The target was the sulfurtransferase of Buchnera aphidicola.

Target sequence: MDYIIMKYALIVMSSPYNEETSITAYLFAKHVIKMNHKLYSVFFFANGALHTNMKDISTNMSCNLTSKWNKLSIKFGTKLYICINSALKMGLISHKNDQNDFFSKIGLHFKLVGLGVLVKNMQKCDRVLQL

Starting binder sequence: GPIKVITVNLDAHEKGAVEDLRKKLDEAVKELQGPPRPVLIVYLRLSLNEEEKRGAEDDPVLSGIYEAQIKAMAAVKGLREILLVERAN

Computed backbone of the complex, before any changes:
């Protein structure tokens, strides 16, 4: 049986704090890579934008999904995208035009994107799943 | 192109859940035939209890379930998904 390497994009809409599906999304992402597939990008929408809330870093080890995603991106080159409108609504950024390099200044490999960039990036993938 | 949305809710503890995923994906692909190729969006959910959440990263049972799901999705030929994101109610 032929094993075909696939490119994956994941869409995460769940909060890292109290939502089971955010943990499932990270574990699924790890297994995509473990099975020698390419995890091309992960998009964080709505409550998923809270994955970049660094004010809560000191809470505990079980709530450090942001750090886990960041390490995964550094190690494997996965693109981490945050919906610009979601970030504005959640108060994670104060202005649309201030988004460039915002996360890199605090050591995070997340980028703020709009829907056009999202669609273009997902068109490069063989599988797109919302978790 | 046409967009088909299916929801697959899998209980990680239920026997046959991966085979059910495979069958649902195969059915969805049959419904989406034709050029240009349609977009299929799949909502994949798993339920974890609190003990599983605490040990989930190293749990070989959960690891096996995720691997089987990934194999099932890789085996479905010709499927490509482009998400049109709608907030679920």
């Amino acid at each position: 049986m032929d094993y075909i390497i696939m490119k994956y994009a994941l869409i995460v809409m769940s909060s890292p704090y109290n939502e089971e599906t955010s943990i499932t999304a990270y574990l699924f992402a790890k297994h995509v890579i473990k099975m020698n597939h390419k995890l091309y990008s992960v998009f964080f929408f709505a409550n998923g934008a809270l994955h970049t809330n660094m004010k809560d870093i000191s809470t505990n080890m079980s709530c450090n999904l942001t750090s886990k995603w960041n390490k995964l991106s550094i190690k494997f080159g996965t693109k981490l995208y945050i919906c610009i409108n979601s970030a504005l609504k959640m108060g994670l950024i104060s202005h649309k035009n201030d988004q460039n390099d915002f996360f890199s200044k605090i050591g995070l490999h997340f980028k703020l994107v709009g829907l056009g960039v999202l669609v273009k990036n997902m068109q490069k993938c063989d599988r797109v799943l919302q978790l | 192109g046409p967009i088909k949305v299916i929801t697959v809710n899998l209980d990680a503890h239920e026997k046959g859940a991966v085979e059910d995923l495979r069958k649902k994906l195969d059915e969805a692909v049959k419904e989406l035939q034709g050029p240009p190729r349609p977009v299929l969006i799949v909502y994949l959910r798993l339920s974890l209890n609190e003990e599983e959440k605490r040990g989930a990263e190293d749990d070989p049972v959960l690891s096996g379930i995720y691997e089987a799901q990934i194999k099932a999705m890789a085996a479905v030929k010709g499927l490509r998904e482009i998400l049109l994101v709608e907030r679920a109610n």

All structures and binding outcomes here were predicted by computation, not measured.

## Design 1: Position 71

Changing the binder's Lys71 to Tyr gave a design predicted to bind more weakly than the start. The lysine, in helix 3, had rested against target Met35, and a rigid ring may have fitted there less well than a flexible chain. The variant could not be placed reliably on the target, and the starting sequence remained the working design.

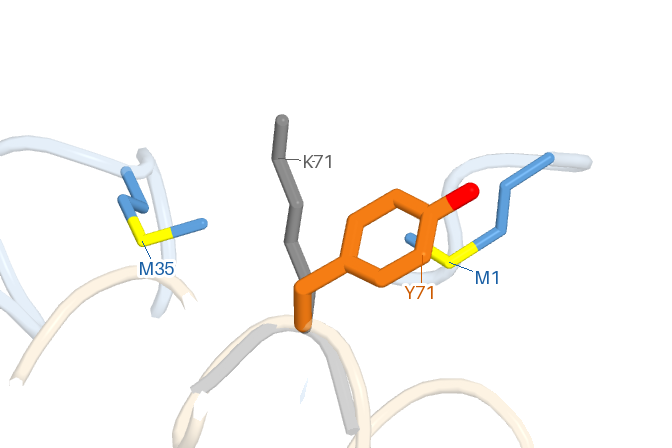
Lys71 to Tyr, with the old side chain in gray, the new one in orange, and target Met1 and Met35 in blue. Only one of the repeated predictions is pictured each time, with dashes for its possible hydrogen bonds; a bond that most other predictions lack is treated as absent in the text.

## Design 2: Position 70

With Ile70 to Ser, the design was expected to be a much weaker binder. This helix 3 isoleucine had nestled among target Phe28, His31, Val32 and Met35. No dependable complex emerged, but small, polar serine probably left that largely hydrophobic patch unfilled.

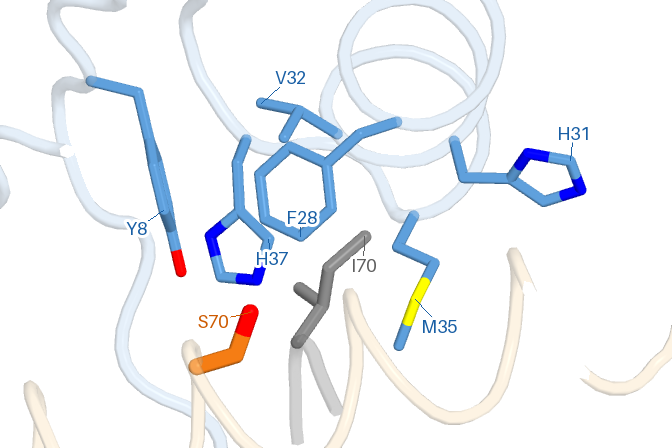
Ile70 to Ser, overlaid on the earlier pose, with target Phe28, His31, Val32 and Met35.

## Design 3: Positions 48 and 70

Leu48 to Lys and Ile70 to Leu together were predicted to weaken binding. The binder's Leu48, in a loop, had formed a backbone hydrogen bond with target Glu20. Leucine kept position 70 hydrophobic but moved the branch point, which might have spoiled its fit. The new binding arrangement was uncertain, and neither edit could be blamed alone.

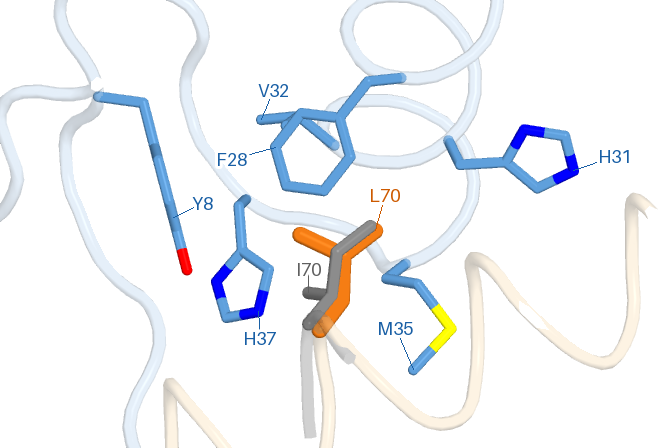
Ile70 to Leu beside target Phe28, His31, Val32 and Met35.

## Design 4: Positions 57 and 70

The design combining Glu57 to Thr with Ile70 to Leu was predicted to bind far more weakly. From its loop, binder Glu57 had lain against target Leu27 and formed salt bridges with target Lys30 and Lys68. Short, neutral threonine could not supply that charge. This may explain a larger loss than in design 3, although the new contacts could not be established.

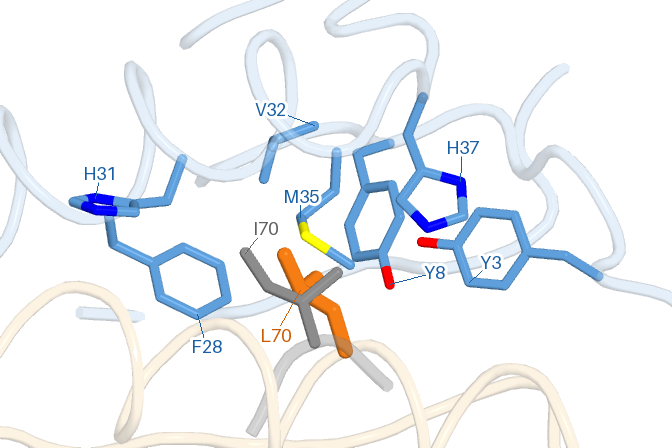
Ile70 to Leu with target Tyr8, Phe28, His31, Val32 and Met35.

## Design 5: Position 57

Glu57 to Gln, on its own, was expected to make a weaker binder. Glutamine kept roughly the size of glutamate but lacked its negative charge. There was no trustworthy model of the complex, but the result suggested that the salt bridges to target Lys30 and Lys68 mattered.

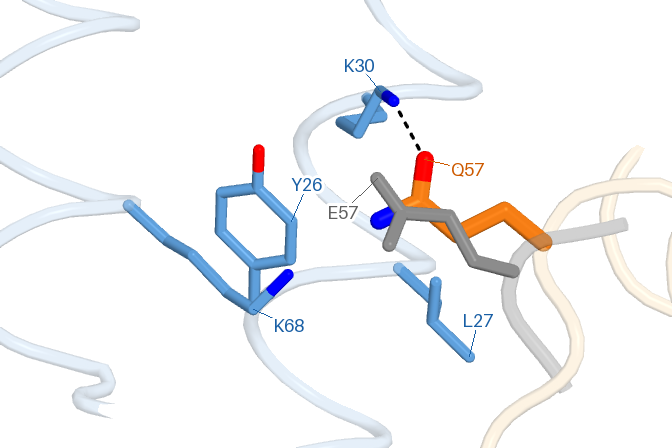
Glu57 to Gln near target Tyr26, Leu27, Lys30 and Lys68.

## Design 6: Positions 67 and 86

For Glu67 to Leu with Glu86 to Lys, much weaker binding was predicted. In helix 3, binder Glu67 had touched target His31 and Met35 and paired with target Lys34, whereas binder Glu86 in strand 3 had no consistent partner on the target. Losing the salt bridge was a plausible cause, but the variant's placement was unresolved and the charge reversal could also have contributed.

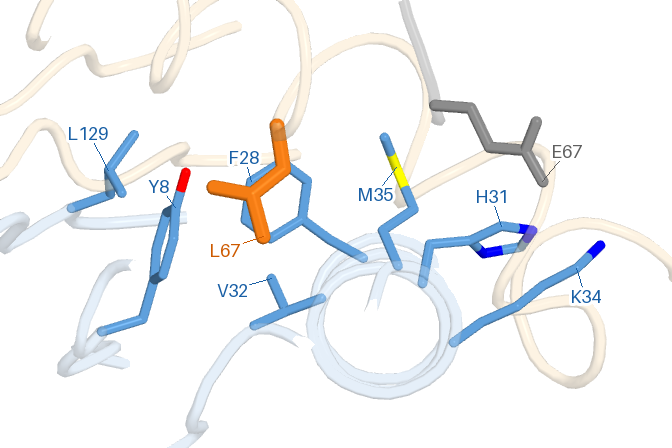
Glu67 to Leu, overlaid on the earlier pose, with target His31, Lys34 and Met35.

## Design 7: Positions 45 and 66

Arg45 to Gln and Tyr66 to Arg left predicted binding about the same. Position 45, in strand 2, made no lasting target contact in either form. In helix 3, Tyr66 had leaned on target Leu27 and His31, and arginine kept only His31.

The binder shifted, so that its Arg80 and Ile82 paired with the backbone of target Val128 and its Ile82 met target Leu129. It gave up contacts from Leu46, Leu48 and Ser63 to target Thr24, Glu20 and Lys34, respectively. Gains and losses may have cancelled, and neither edit was kept.

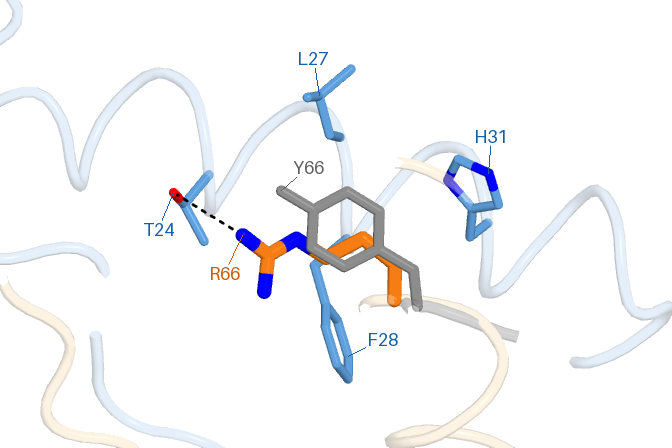
Tyr66 to Arg with target Thr24, Leu27, Phe28 and His31.

## Design 8: Positions 53 and 76

After Lys53 to Arg and Val76 to Pro, the design was predicted to bind more weakly. Binder Lys53 in helix 2 had sat against target Glu20 and Ile23, and the loop residue Val76 had made a backbone hydrogen bond to target Arg127. Proline may have distorted that loop, but the edits were not separated and no reliable complex was obtained.

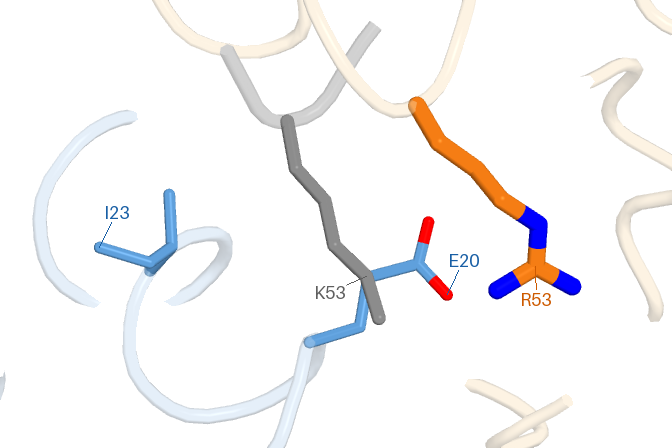
Lys53 to Arg beside target Glu20 and Ile23.

## Design 9: Positions 56 and 79

Ala56 to Leu plus Leu79 to Trp was expected to give a far weaker binder. Both were loop positions: Ala56 had grazed target Leu27, and Leu79 had made a backbone hydrogen bond to target Arg127. Either larger side chain could have crowded its surroundings, though the modelled complex was too uncertain to show this.

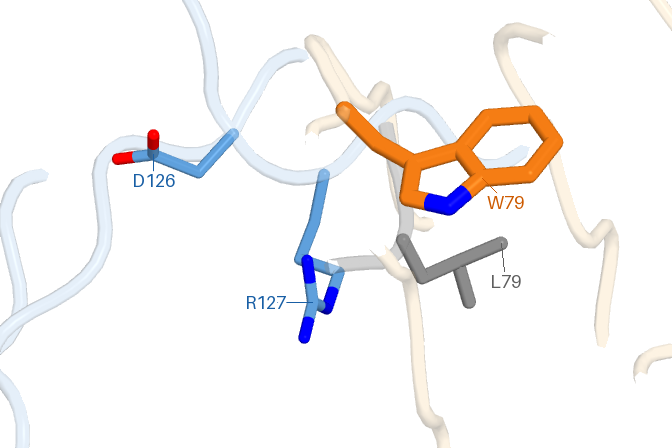
Leu79 to Trp, overlaid on the earlier pose, with target Asp126 and Arg127.

## Design 10: Positions 77 and 80

Carrying Lys77 to Tyr and Arg80 to Leu, this design was predicted to bind much more weakly. The binder's loop residue Lys77 had only brushed target Ile4, and its Arg80 in strand 3 had lightly touched target Cys125, Asp126 and Arg127. Such faint contacts did not explain the large loss, and the variant had no well-defined placement.

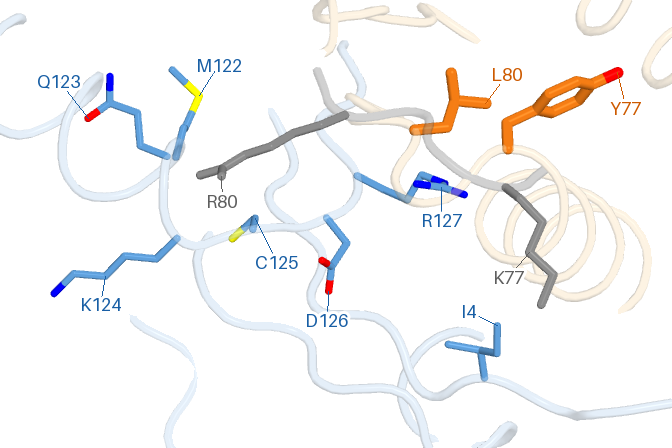
Lys77 to Tyr and Arg80 to Leu, overlaid on the earlier pose, with target Ile4, Cys125, Asp126 and Arg127.

## Design 11: Positions 66 and 81

Tyr66 to Lys with Glu81 to Leu was expected to produce a much weaker binder. The first edit removed the ring lying against target Leu27 and His31. The second replaced a strand 3 residue at the fringe of target Met122, Asp126 and Val128. Design 7 had tolerated arginine at position 66, so losing the ring seemed an incomplete explanation, and no credible complex offered another.

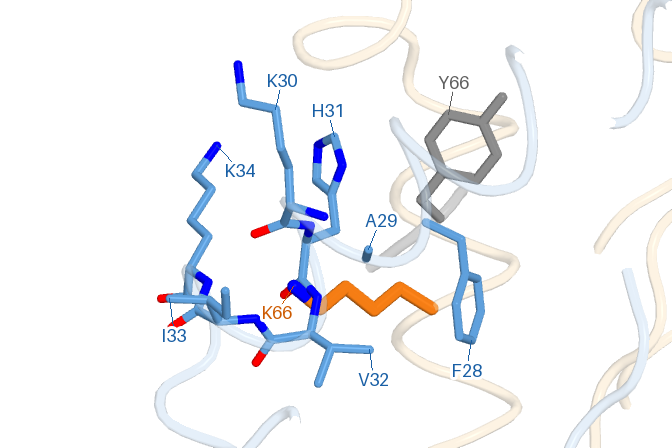
Tyr66 to Lys, overlaid on the earlier pose, with target Phe28, Lys30, His31 and Lys34.

## Design 12: Position 43

With Tyr43 to Met, the design was predicted to bind about as tightly as the working design. The strand 2 tyrosine had skimmed target Gln130, while methionine held no persistent contact. The binder moved, pairing its Ile82 backbone with target Val128 and setting its Leu83 and Leu84 against target Gln130 and Phe28, respectively. As in design 7, it lost contacts to target Thr24, Glu20 and Lys34, perhaps an even trade. The edit was dropped.

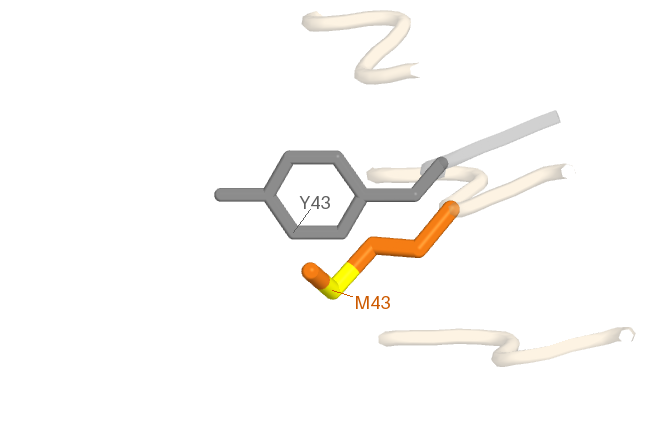
Tyr43 to Met, with the old binder overlaid on the new pose and no target residue near enough to draw.

## Design 13: Positions 69 and 70

Gln69 to Tyr and Ile70 to Asn, both in helix 3, were predicted to weaken binding greatly. Binder Gln69 had made only glancing contact with target Phe28. Asparagine, like serine in design 2, put a polar group where isoleucine had filled a hydrophobic patch. That was a likely cause, but the new geometry was unclear and the bulky tyrosine could have added to the loss.

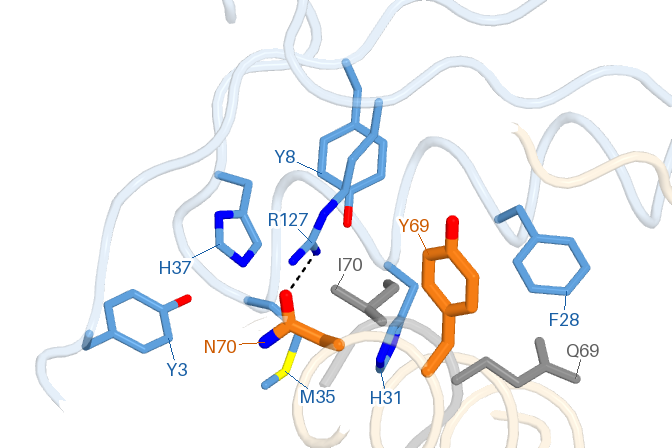
Gln69 to Tyr and Ile70 to Asn with target Phe28, His31 and Met35.

## Design 14: Positions 73 and 81

The design with Met73 to Leu and Glu81 to Leu was predicted to bind far more tightly and became the working design. In helix 3, Leu73 kept the backbone hydrogen bond to target Arg127 but lost methionine's packing against target Phe28 and Leu129. In strand 3, where glutamate had hardly engaged, Leu81 formed backbone-to-backbone hydrogen bonds with target Asp126 and Val128 and lay against Arg127.

Elsewhere, binder Leu83 gained contact with target Leu129, and binder Arg37 formed a salt bridge with target Asp126 while approaching the like-charged Arg127. The binder's Leu46 and Leu48 let go of target Thr24 and Glu20.

Removing a negative charge near target Asp126 may have helped the strands pair. However, Glu81 to Leu had also been in design 11, so any benefit apparently depended on context, and neither edit could take sole credit.

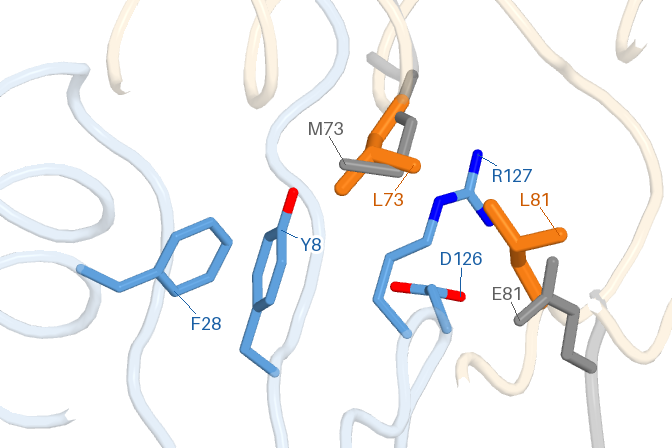
Met73 to Leu and Glu81 to Leu, with the old binder overlaid on the new pose, near target Tyr8, Phe28, Asp126 and Arg127.

## Design 15: Position 54

Adding Arg54 to Lys was expected to make a stronger binder, and the edit joined the working design. The helix 2 arginine had just reached target Ile23, whereas lysine made no sustained target contact. Binder Tyr66 gained packing against target Phe28, so the benefit may have been indirect; the contacts at position 54 did not explain it.

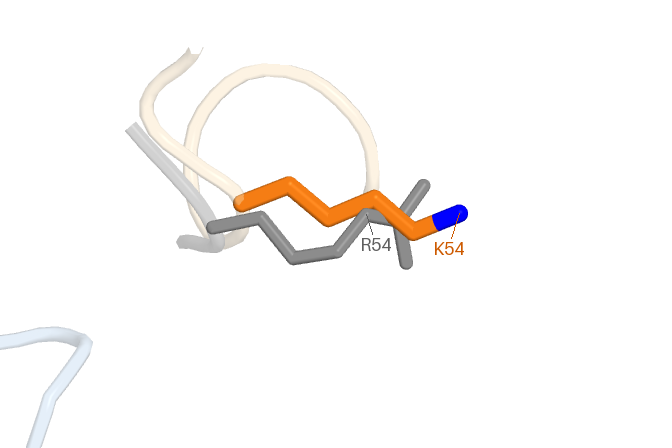
Arg54 to Lys, with no target residue close enough to show.

## Design 16: Positions 45 and 69

With Arg45 to Val and Gln69 to Leu, the design was predicted to bind far more weakly than the working design. Position 45 still had no regular target contact, and position 69 lost its light touch on target Phe28. Binder Arg37 no longer sat close to target Arg127, which should if anything have eased repulsion. These contacts did not account for the loss.

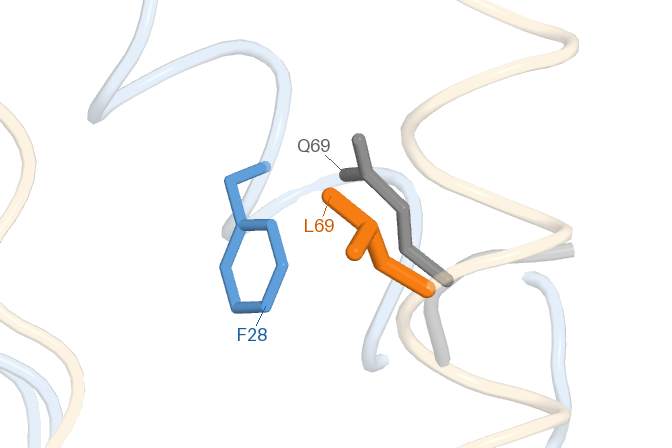
Gln69 to Leu beside target Phe28.

## Design 17: Positions 77 and 84

Lys77 to His with Leu84 to Gln was expected to yield a much weaker binder. In the working design, the loop's Lys77 rested on target Ile4 and strand 3's Leu84 on target Gln130. Shorter histidine or more polar glutamine could have weakened that packing, but the variant could not be positioned with confidence.

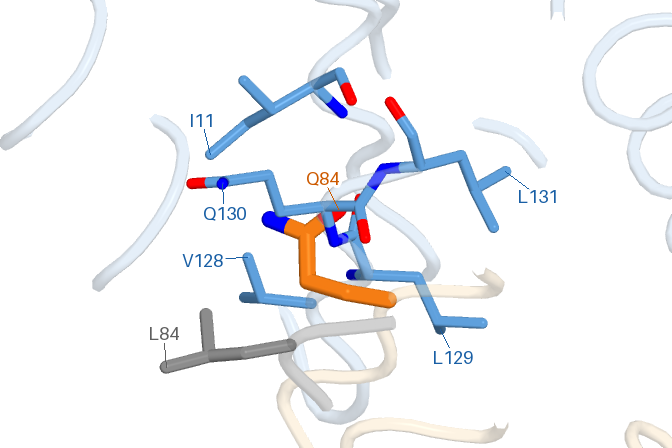
Leu84 to Gln, overlaid on the earlier pose, with target Val128, Leu129, Gln130 and Leu131.

## Design 18: Position 74

Ala74 to Pro gave a design predicted to bind much more weakly. The helix 3 alanine had marginally contacted target Met6, His37 and Arg127. Proline made no stable contact, and the binder adopted a different pose. Lacking a backbone amide hydrogen, proline probably disturbed the helix next to the binder residues that held target Arg127. The edit was not kept.

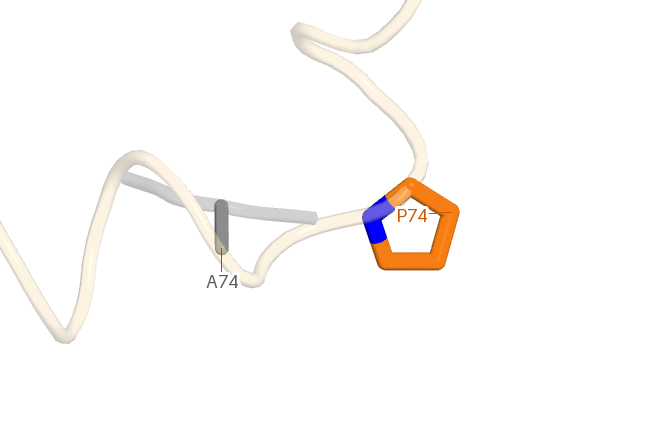
Ala74 to Pro, with the old binder overlaid on the new pose and no target residue close enough to appear.

## The final design

The best overall was design 15, which carried Arg54 to Lys, Met73 to Leu and Glu81 to Leu and was predicted to bind far more tightly than the start, with a confidently modelled interface.

Final binder sequence: GPIKVITVNLDAHEKGAVEDLRKKLDEAVKELQGPPRPVLIVYLRLSLNEEEKKGAEDDPVLSGIYEAQIKALAAVKGLRLILLVERAN

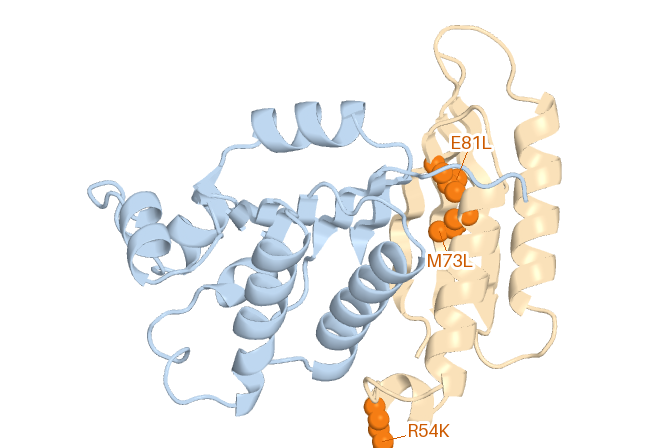
The final complex, with the target in pale blue, the binder in pale orange, and side chains that differ from the start as orange spheres.

## What the predictions favored

The predictions favored a binder helix covering target Phe28, His31, Val32 and Met35, with hydrophobic Ile70 at its center and Tyr66 and Lys71 alongside. Acidic side chains suited the flanks, where binder Glu57 met target Lys30 and Lys68, and binder Glu67 met target Lys34.

They also favored strand pairing, with the backbones of the binder's hydrophobic Leu81, Leu83 and Val85 running along target Asp126, Val128 and Gln130. Binder Leu73, Val76 and Leu79 held target Arg127 through backbone hydrogen bonds. Leucines at 73 and 81 were favored as a pair, and lysine was preferred to arginine at 54.

Single edits argued against serine at 70, removing the charge at 57, tyrosine at 71 and proline at 74. Paired edits cautioned, less directly, against any other replacement tried at 70, neutralizing 67, enlarging 56 and 79, and replacing Lys77, Arg80 or Leu84. Even binder positions with little target contact were not always safe to change.